# Mutating a minibinder against a GrpB family protein

The target was a GrpB family protein from an unclassified Glutamicibacter.

Target sequence: MPSEWFDKPGGEPVELYESDPLWPLIAAEWTNRIQSNILPTLARVEHVGSTSIPGLIAKPVLDLQIAVPDLNDEAAYRTGLESLGLVLRQREPDHRFFRPPAGEPRLVHVHVCEQ

Starting minibinder: SKEKIIKEFIKLLKKSIKLQKKILKKEKISKKDFDKVKKYQVEIQLKAAEYQFVNDNEEVYELGFEKEKLFNKVFLKYKRQNQ

All structures and effects on binding described here are presumably reasonable estimates from structure prediction, not experimental measurements.

## Candidate 1: Q41E

In the starting design, which served as the template, Gln41 of helix 2 formed a hydrogen bond with the target's Ser50. With glutamate there, the candidate ranked about the same, and the template was kept.

Glu41 only grazed Ser50, but the binder's Gln45 picked up a hydrogen bond to that serine, and its Leu76 reached the target's Gln65. These contacts may have made up for the lost bond.

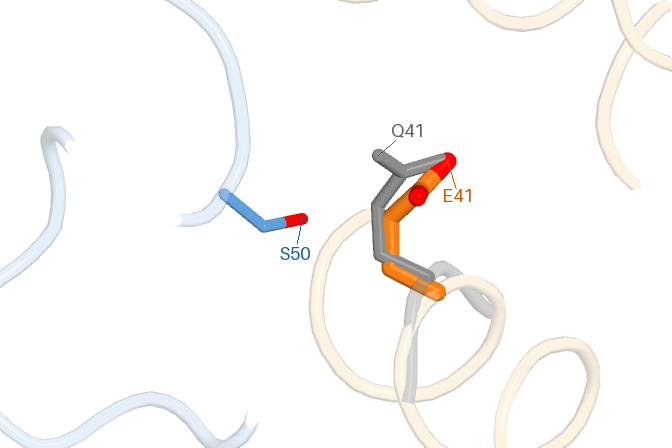
Q41E beside the target's Ser50, with the old side chain in gray, the new one in orange and target residues in blue. Throughout, dashed lines are the polar contacts of just the one model drawn; the text counts only contacts that most of the models share.

## Candidate 2: F71P

Phe71, in the binder's helix 4, lay against the target's Gly49 and Ile53. Proline in its place was predicted to bind far worse.

No reliable binding pose emerged. Proline lacks the backbone NH that a helix needs, so it probably distorted helix 4 as well as removing a large hydrophobic surface.

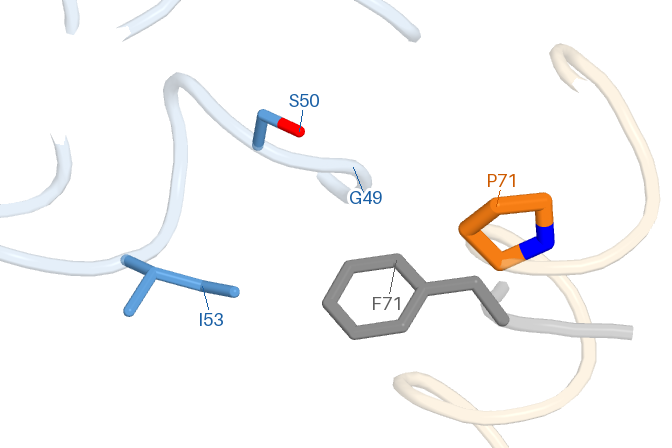
F71P with the target's Gly49, Ser50 and Ile53.

## Candidate 3: L76K

This mutation put lysine at the binder's Leu76, which rested on the target's Glu46 and Val48 from helix 4. It was predicted to impair binding severely.

The complex could not be modelled with confidence. Lysine might seem a natural partner for Glu46, but the binder's Lys79 and Arg80 already paired with it. Another positive charge probably offered little in exchange for the nonpolar cover over Val48.

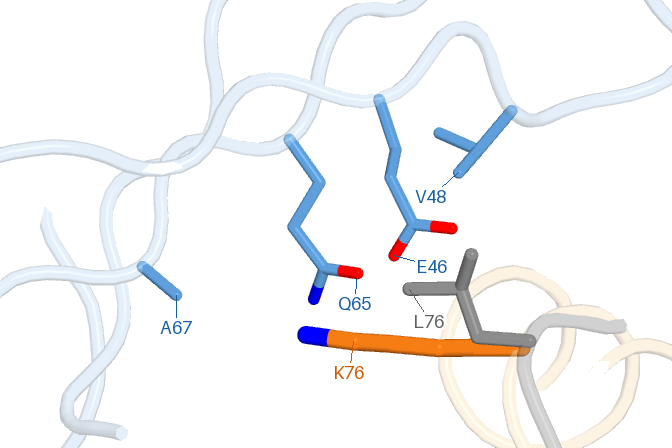
L76K with the target's Glu46, Val48, Gln65 and Ala67.

## Candidate 4: F71H

Histidine replaced the binder's Phe71, the ring covering the target's Gly49 and Ile53. The candidate ranked worse than the template.

His71 still touched Gly49 but no longer Ile53. Elsewhere, the binder's Val42 lost the target's Ile57, while its Leu76 gained the target's Gln65. A smaller, more polar ring was likely a poor match for this hydrophobic patch.

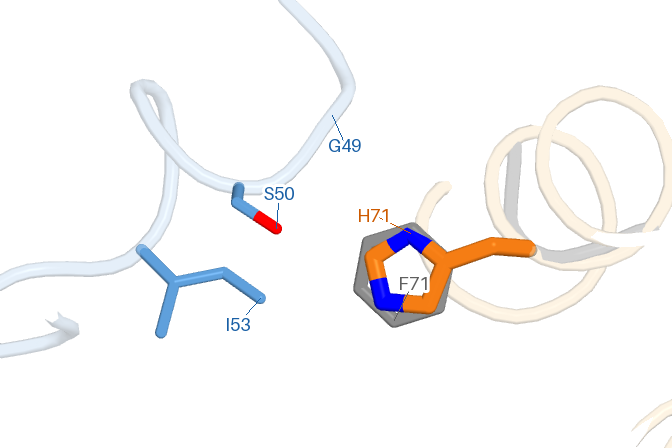
F71H with the target's Gly49, Ser50 and Ile53.

## Candidate 5: N72L

Asn72 of helix 4 sat against the target's Val48 and hydrogen-bonded to the backbone of Gly49. Changing it to leucine gave a candidate predicted to bind much worse.

The prediction settled on no dependable pose. Leucine is close to asparagine in size, but its side chain cannot form hydrogen bonds, so it may have left the target's backbone covered and without a partner.

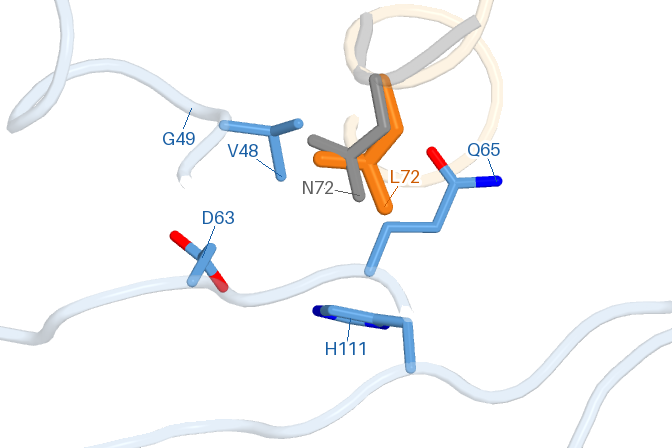
N72L with the target's Val48, Gly49, Asp63, Gln65 and His111.

## Candidate 6: Y61Q

The binder's Tyr61, in helix 4, leaned on Trp5 and Pro9 in the target's N-terminal loop. Glutamine here was predicted to impair binding.

Gln61 stayed against Pro9 and added a hydrogen bond to its backbone, but lost Trp5. Aromatic rings fit well against tryptophan and proline, and the new bond apparently did not repay the loss of the ring.

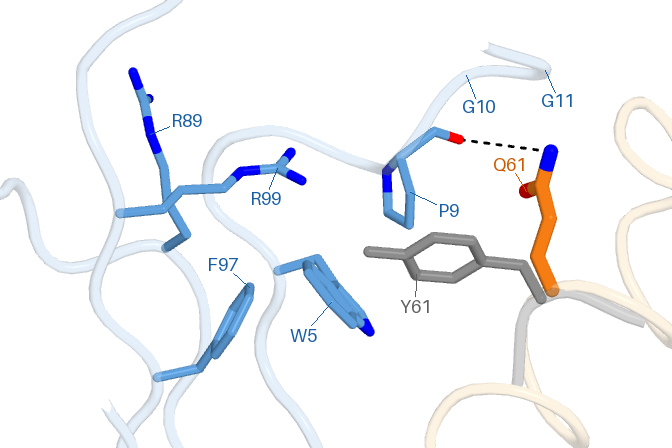
Y61Q with target residues including Trp5, Pro9, Arg89 and Phe97.

## Candidate 7: F65N

Phe65 of helix 4 nestled among the target's Trp5, Gln90, His95 and Phe97. The asparagine version ranked far worse.

Its placement on the target was uncertain. A short, polar amide probably could neither fill this largely aromatic pocket nor offset the cost of being buried in it.

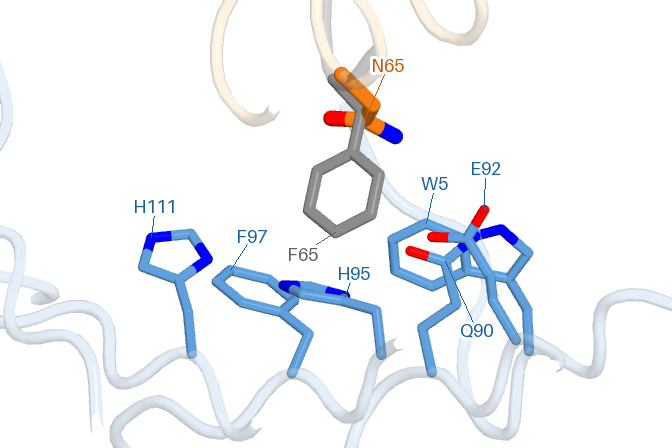
F65N with target residues including Trp5, Gln90, His95 and Phe97.

## Candidate 8: N57D

The binder's Asn57 lay in the loop before helix 4 and had no consistent contact with the target. With aspartate there, the candidate was predicted to bind better, and it became the template.

Asp57 made no lasting target contact either, so the contacts do not explain the gain. Aspartate often stabilizes turns and the starts of helices, which is one possible reason.

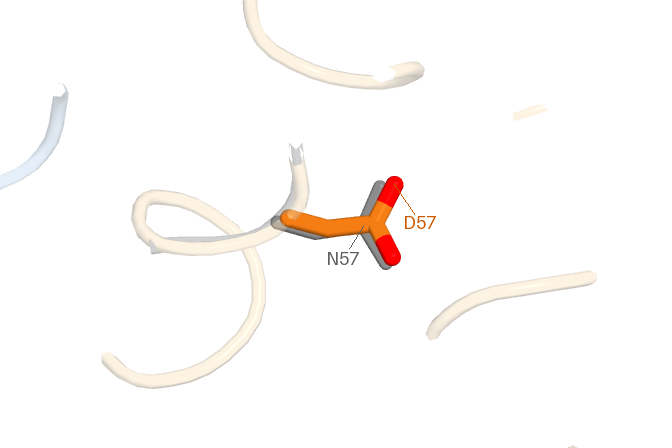
N57D, with no target residue near enough to be drawn.

## Candidate 9: A49F

Ala49, in the binder's helix 2, touched the target's Leu16. Enlarging it to phenylalanine was predicted to impair binding greatly, so the N57D template stayed.

Phe49 reached both Val14 and Leu16 of the target, and the binder's Gln45 gained a hydrogen bond to the backbone of the target's Lys59. However, the binder's Gln52 lost its contact with the target's Pro13. The ring was probably too bulky for a spot where the two chains approached closely.

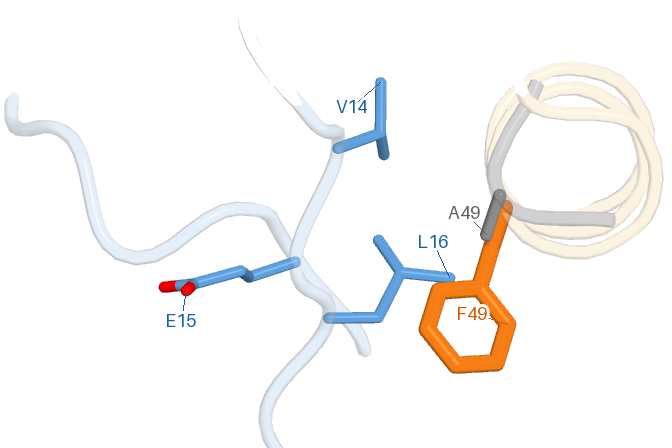
A49F with the target's Val14, Glu15 and Leu16.

## Candidate 10: F65L

In the current template, the binder's Phe65 contacted the target's Gln90, His95 and Phe97. Leucine at this position ranked much worse.

No trustworthy pose was found. Since asparagine and leucine both fared badly, hydrophobic character alone seemed insufficient, and the pocket likely needed the size and flat face of an aromatic ring.

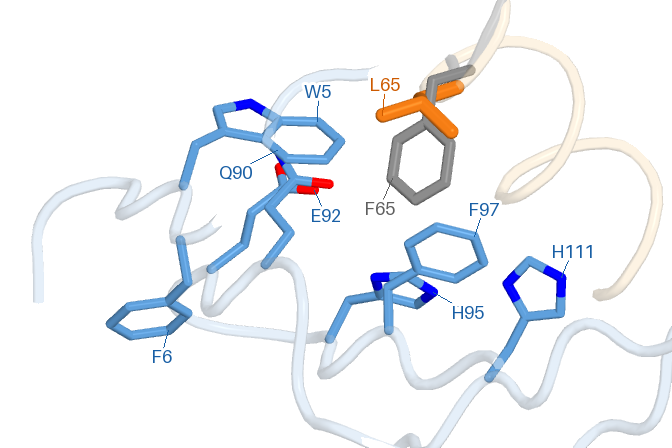
F65L with target residues including Trp5, Gln90, His95 and Phe97.

## Candidate 11: A48V

Valine replaced Ala48 of helix 2, whose methyl group met the target's Val14. This candidate was predicted to bind worse.

Val48 of the binder kept that contact, and its Gln45 gained a hydrogen bond to the backbone of the target's Lys59, so no lost contact accounts for the drop. Valine's branched side chain suits a helix less well than alanine does, and it may also have crowded the site.

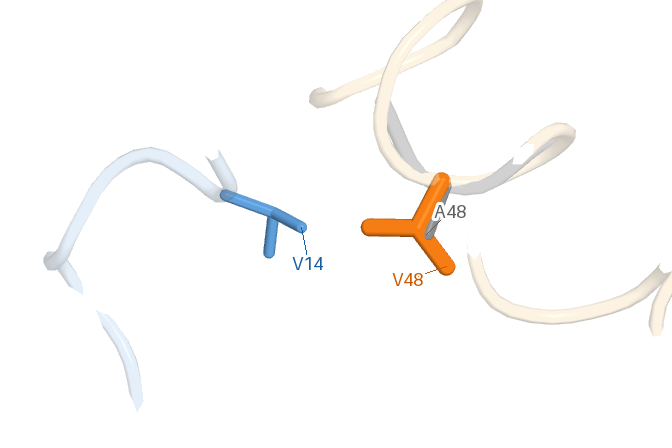
A48V with the target's Val14.

## Candidate 12: K69E

From helix 4, Lys69 formed a salt bridge with the target's Glu92 and lay along His95. Reversing its charge with glutamate was predicted to impair binding drastically.

The binder had no well-defined pose. The mutation presumably turned attraction to Glu92 into repulsion, right beside the pocket holding the binder's Phe65.

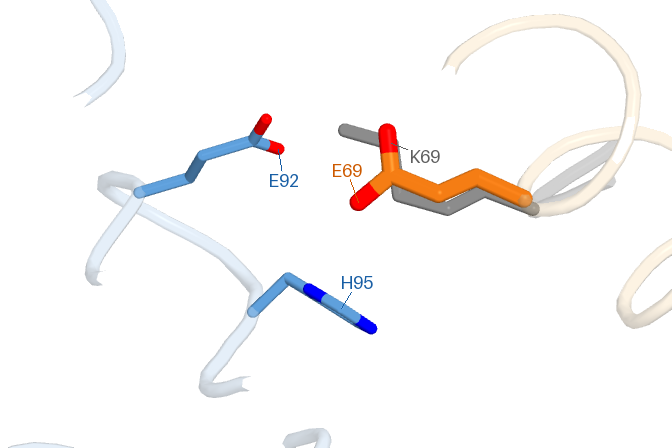
K69E with the target's Glu92 and His95.

## Candidate 13: Q52M

Gln52, in the binder's helix 3, contacted the target's Pro13 and Val14 and hydrogen-bonded to the Val14 backbone. The methionine candidate ranked far below the template.

Met52 retained only Pro13. Contact with the target's Val14 also passed from the binder's Ala48 to its Ala49, and its Gln45 bonded to the backbone of the target's Lys59. Methionine has similar reach but no amide, suggesting that the hydrogen bond to Val14 had held this edge of the interface in register.

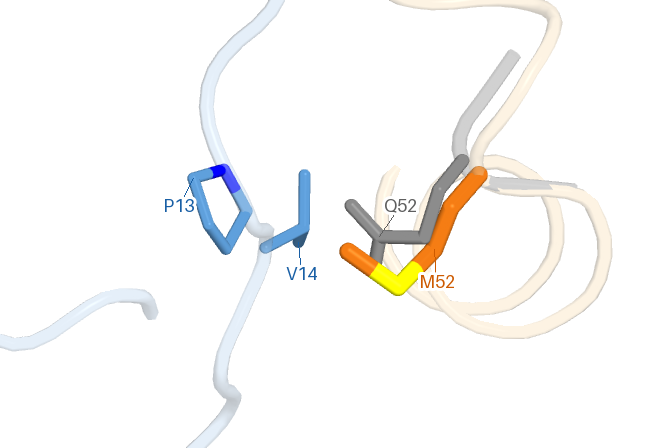
Q52M with the target's Pro13 and Val14.

## Candidate 14: N72Q

This mutation lengthened the binder's Asn72, which touched the target's Val48 and bonded to the Gly49 backbone, by a methylene group. Glutamine was predicted to bind far worse.

Gln72 still touched Val48, but it now lay against the target's His111 and hydrogen-bonded to that residue and to the target's Gln65. The bond to Gly49 was gone. The longer amide seemed to overshoot a partner that mattered more than its new ones.

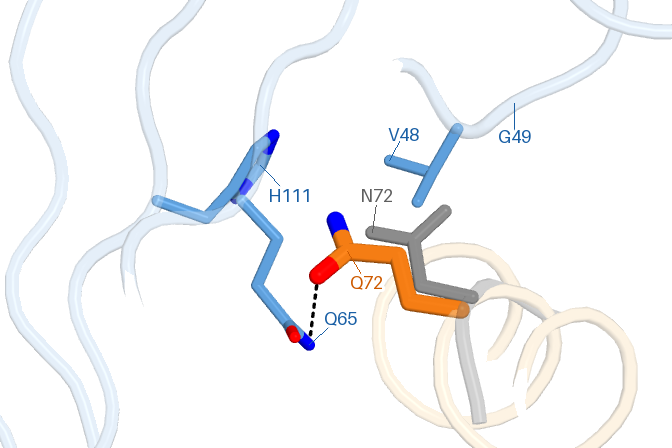
N72Q with the target's Val48, Gly49, Gln65 and His111.

## Candidate 15: N72D

Aspartate kept the shape of the binder's Asn72, the partner of the target's Val48 and Gly49, while adding a negative charge. The candidate ranked much worse.

It yielded no convincing pose. Charged aspartate cannot donate a hydrogen bond, and the target's Asp63 nearby may have repelled it. Taken with leucine and glutamine, this suggested that the site needed a neutral amide of exactly asparagine's length.

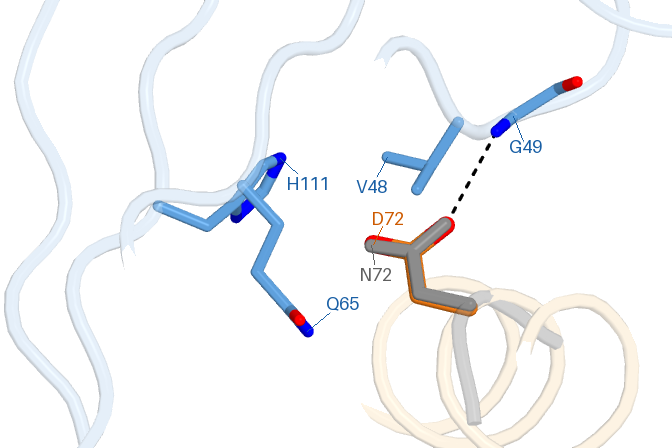
N72D with the target's Val48, Gly49, Gln65 and His111.

## Candidate 16: F71L

Leucine was substituted for the binder's Phe71, which covered the target's Gly49 and Ile53. Predicted binding was essentially unchanged, and the template was retained.

Leu71 merely brushed the target's Ser50, and its neighbors rearranged. The binder's Phe75 left the target's Val48 and gained Gly49 and Leu56, while the binder's Lys79 bonded to the backbone of the target's His47. The binder's Lys38 and Val42 lost the target's Ile53 and Leu56, respectively. Phe75 may have compensated for the missing ring. Unlike proline or histidine, leucine is both nonpolar and well suited to a helix, which could explain why it was tolerated.

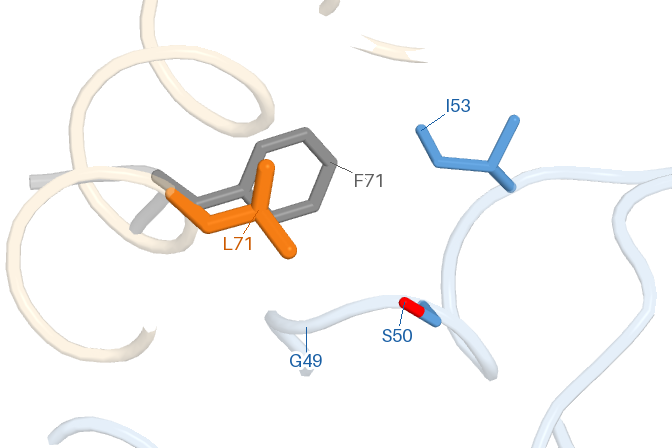
F71L with the target's Gly49, Ser50 and Ile53.

## Candidate 17: Q45K

Gln45 of helix 2 rested on the target's Leu16 and hydrogen-bonded to the backbone of its Ile57. Lysine here was predicted to impair binding sharply.

Lys45 touched the target's Leu16 and Ala58 and bonded to Ser50, but gave up the Ile57 bond. The binder's Ala48 also lost the target's Val14. Glutamine can both donate and accept hydrogen bonds, whereas lysine only donates, and its charge may have been unwelcome near the target's Lys59.

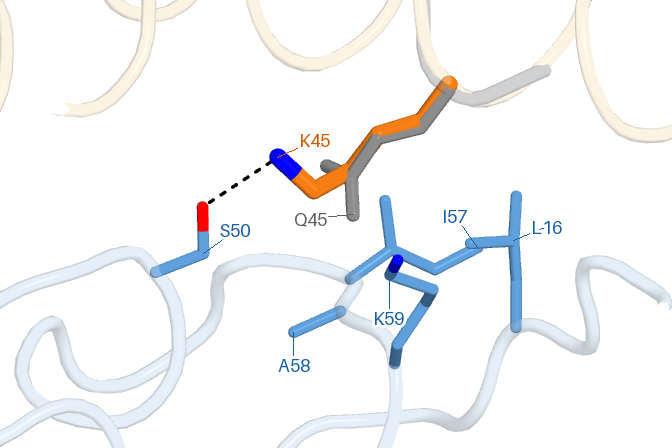
Q45K with the target's Leu16, Ser50, Ile57, Ala58 and Lys59.

## Candidate 18: F34H

Phe34, in the binder's helix 2, made only glancing contact with the target's Ile53. Histidine in its place was predicted to improve binding, and this candidate became the template.

His34 was just as marginal to Ile53. The binder's Gln45 gained a hydrogen bond to the target's Ser50, although that bond had also appeared with Q41E without a net benefit. A more polar ring may have suited the rim of the interface, but the contacts leave the cause unclear.

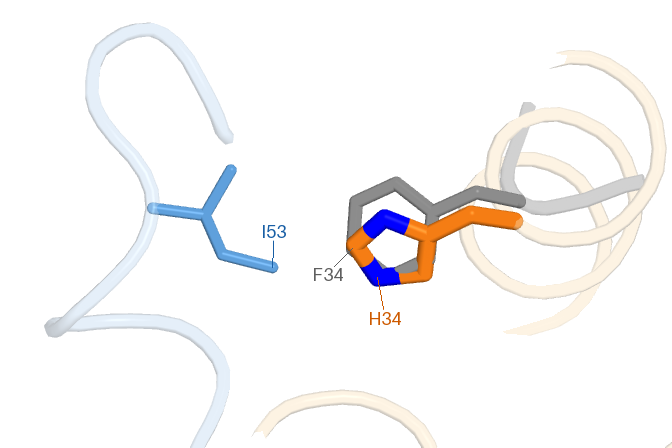
F34H with the target's Ile53.

## The best design and what this target wants

The best design carried N57D and F34H. It ranked far better than the starting design, and its interface was predicted with confidence.

Final sequence: SKEKIIKEFIKLLKKSIKLQKKILKKEKISKKDHDKVKKYQVEIQLKAAEYQFVNDDEEVYELGFEKEKLFNKVFLKYKRQNQ

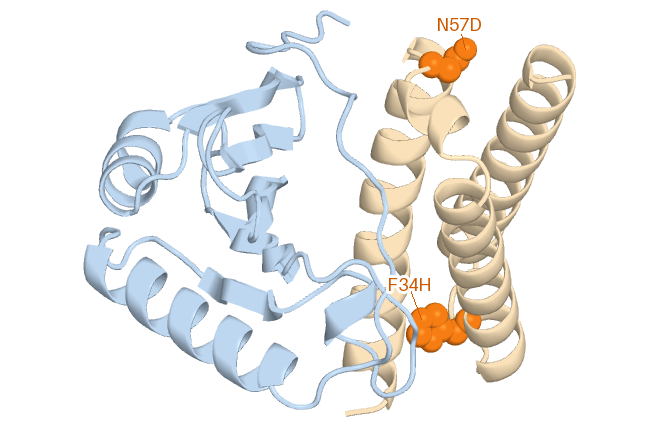
The whole final complex, with the target in pale blue, the binder in pale orange and the side chains that differ from the start as orange spheres.

On the binder's helix 4, the predictions favored aromatic rings at Tyr61, against the target's Trp5 and Pro9, and at Phe65, in the pocket of Trp5, Gln90, His95 and Phe97. They favored a positive Lys69 opposite the target's Glu92 and a nonpolar Leu76 over its Val48. Binder position 71 accepted either phenylalanine or leucine.

The predictions also favored amides that reached the target's backbone: the binder's Gln45 to Ile57, Gln52 to Val14 and Asn72 to Gly49. Alanine was preferred at binder positions 48 and 49, facing the target's Val14 and Leu16.

The changes to avoid, by these predictions, were smaller side chains at binder positions 61 and 65, added bulk at 48 and 49, proline or histidine at 71, charge reversal at 69 and lysine at 76. Replacing the backbone-bonding amides was also costly, even when new contacts formed. Both predicted gains came from the margins, with Asp57 in a binder loop and His34 at the rim, and left the central contacts in place.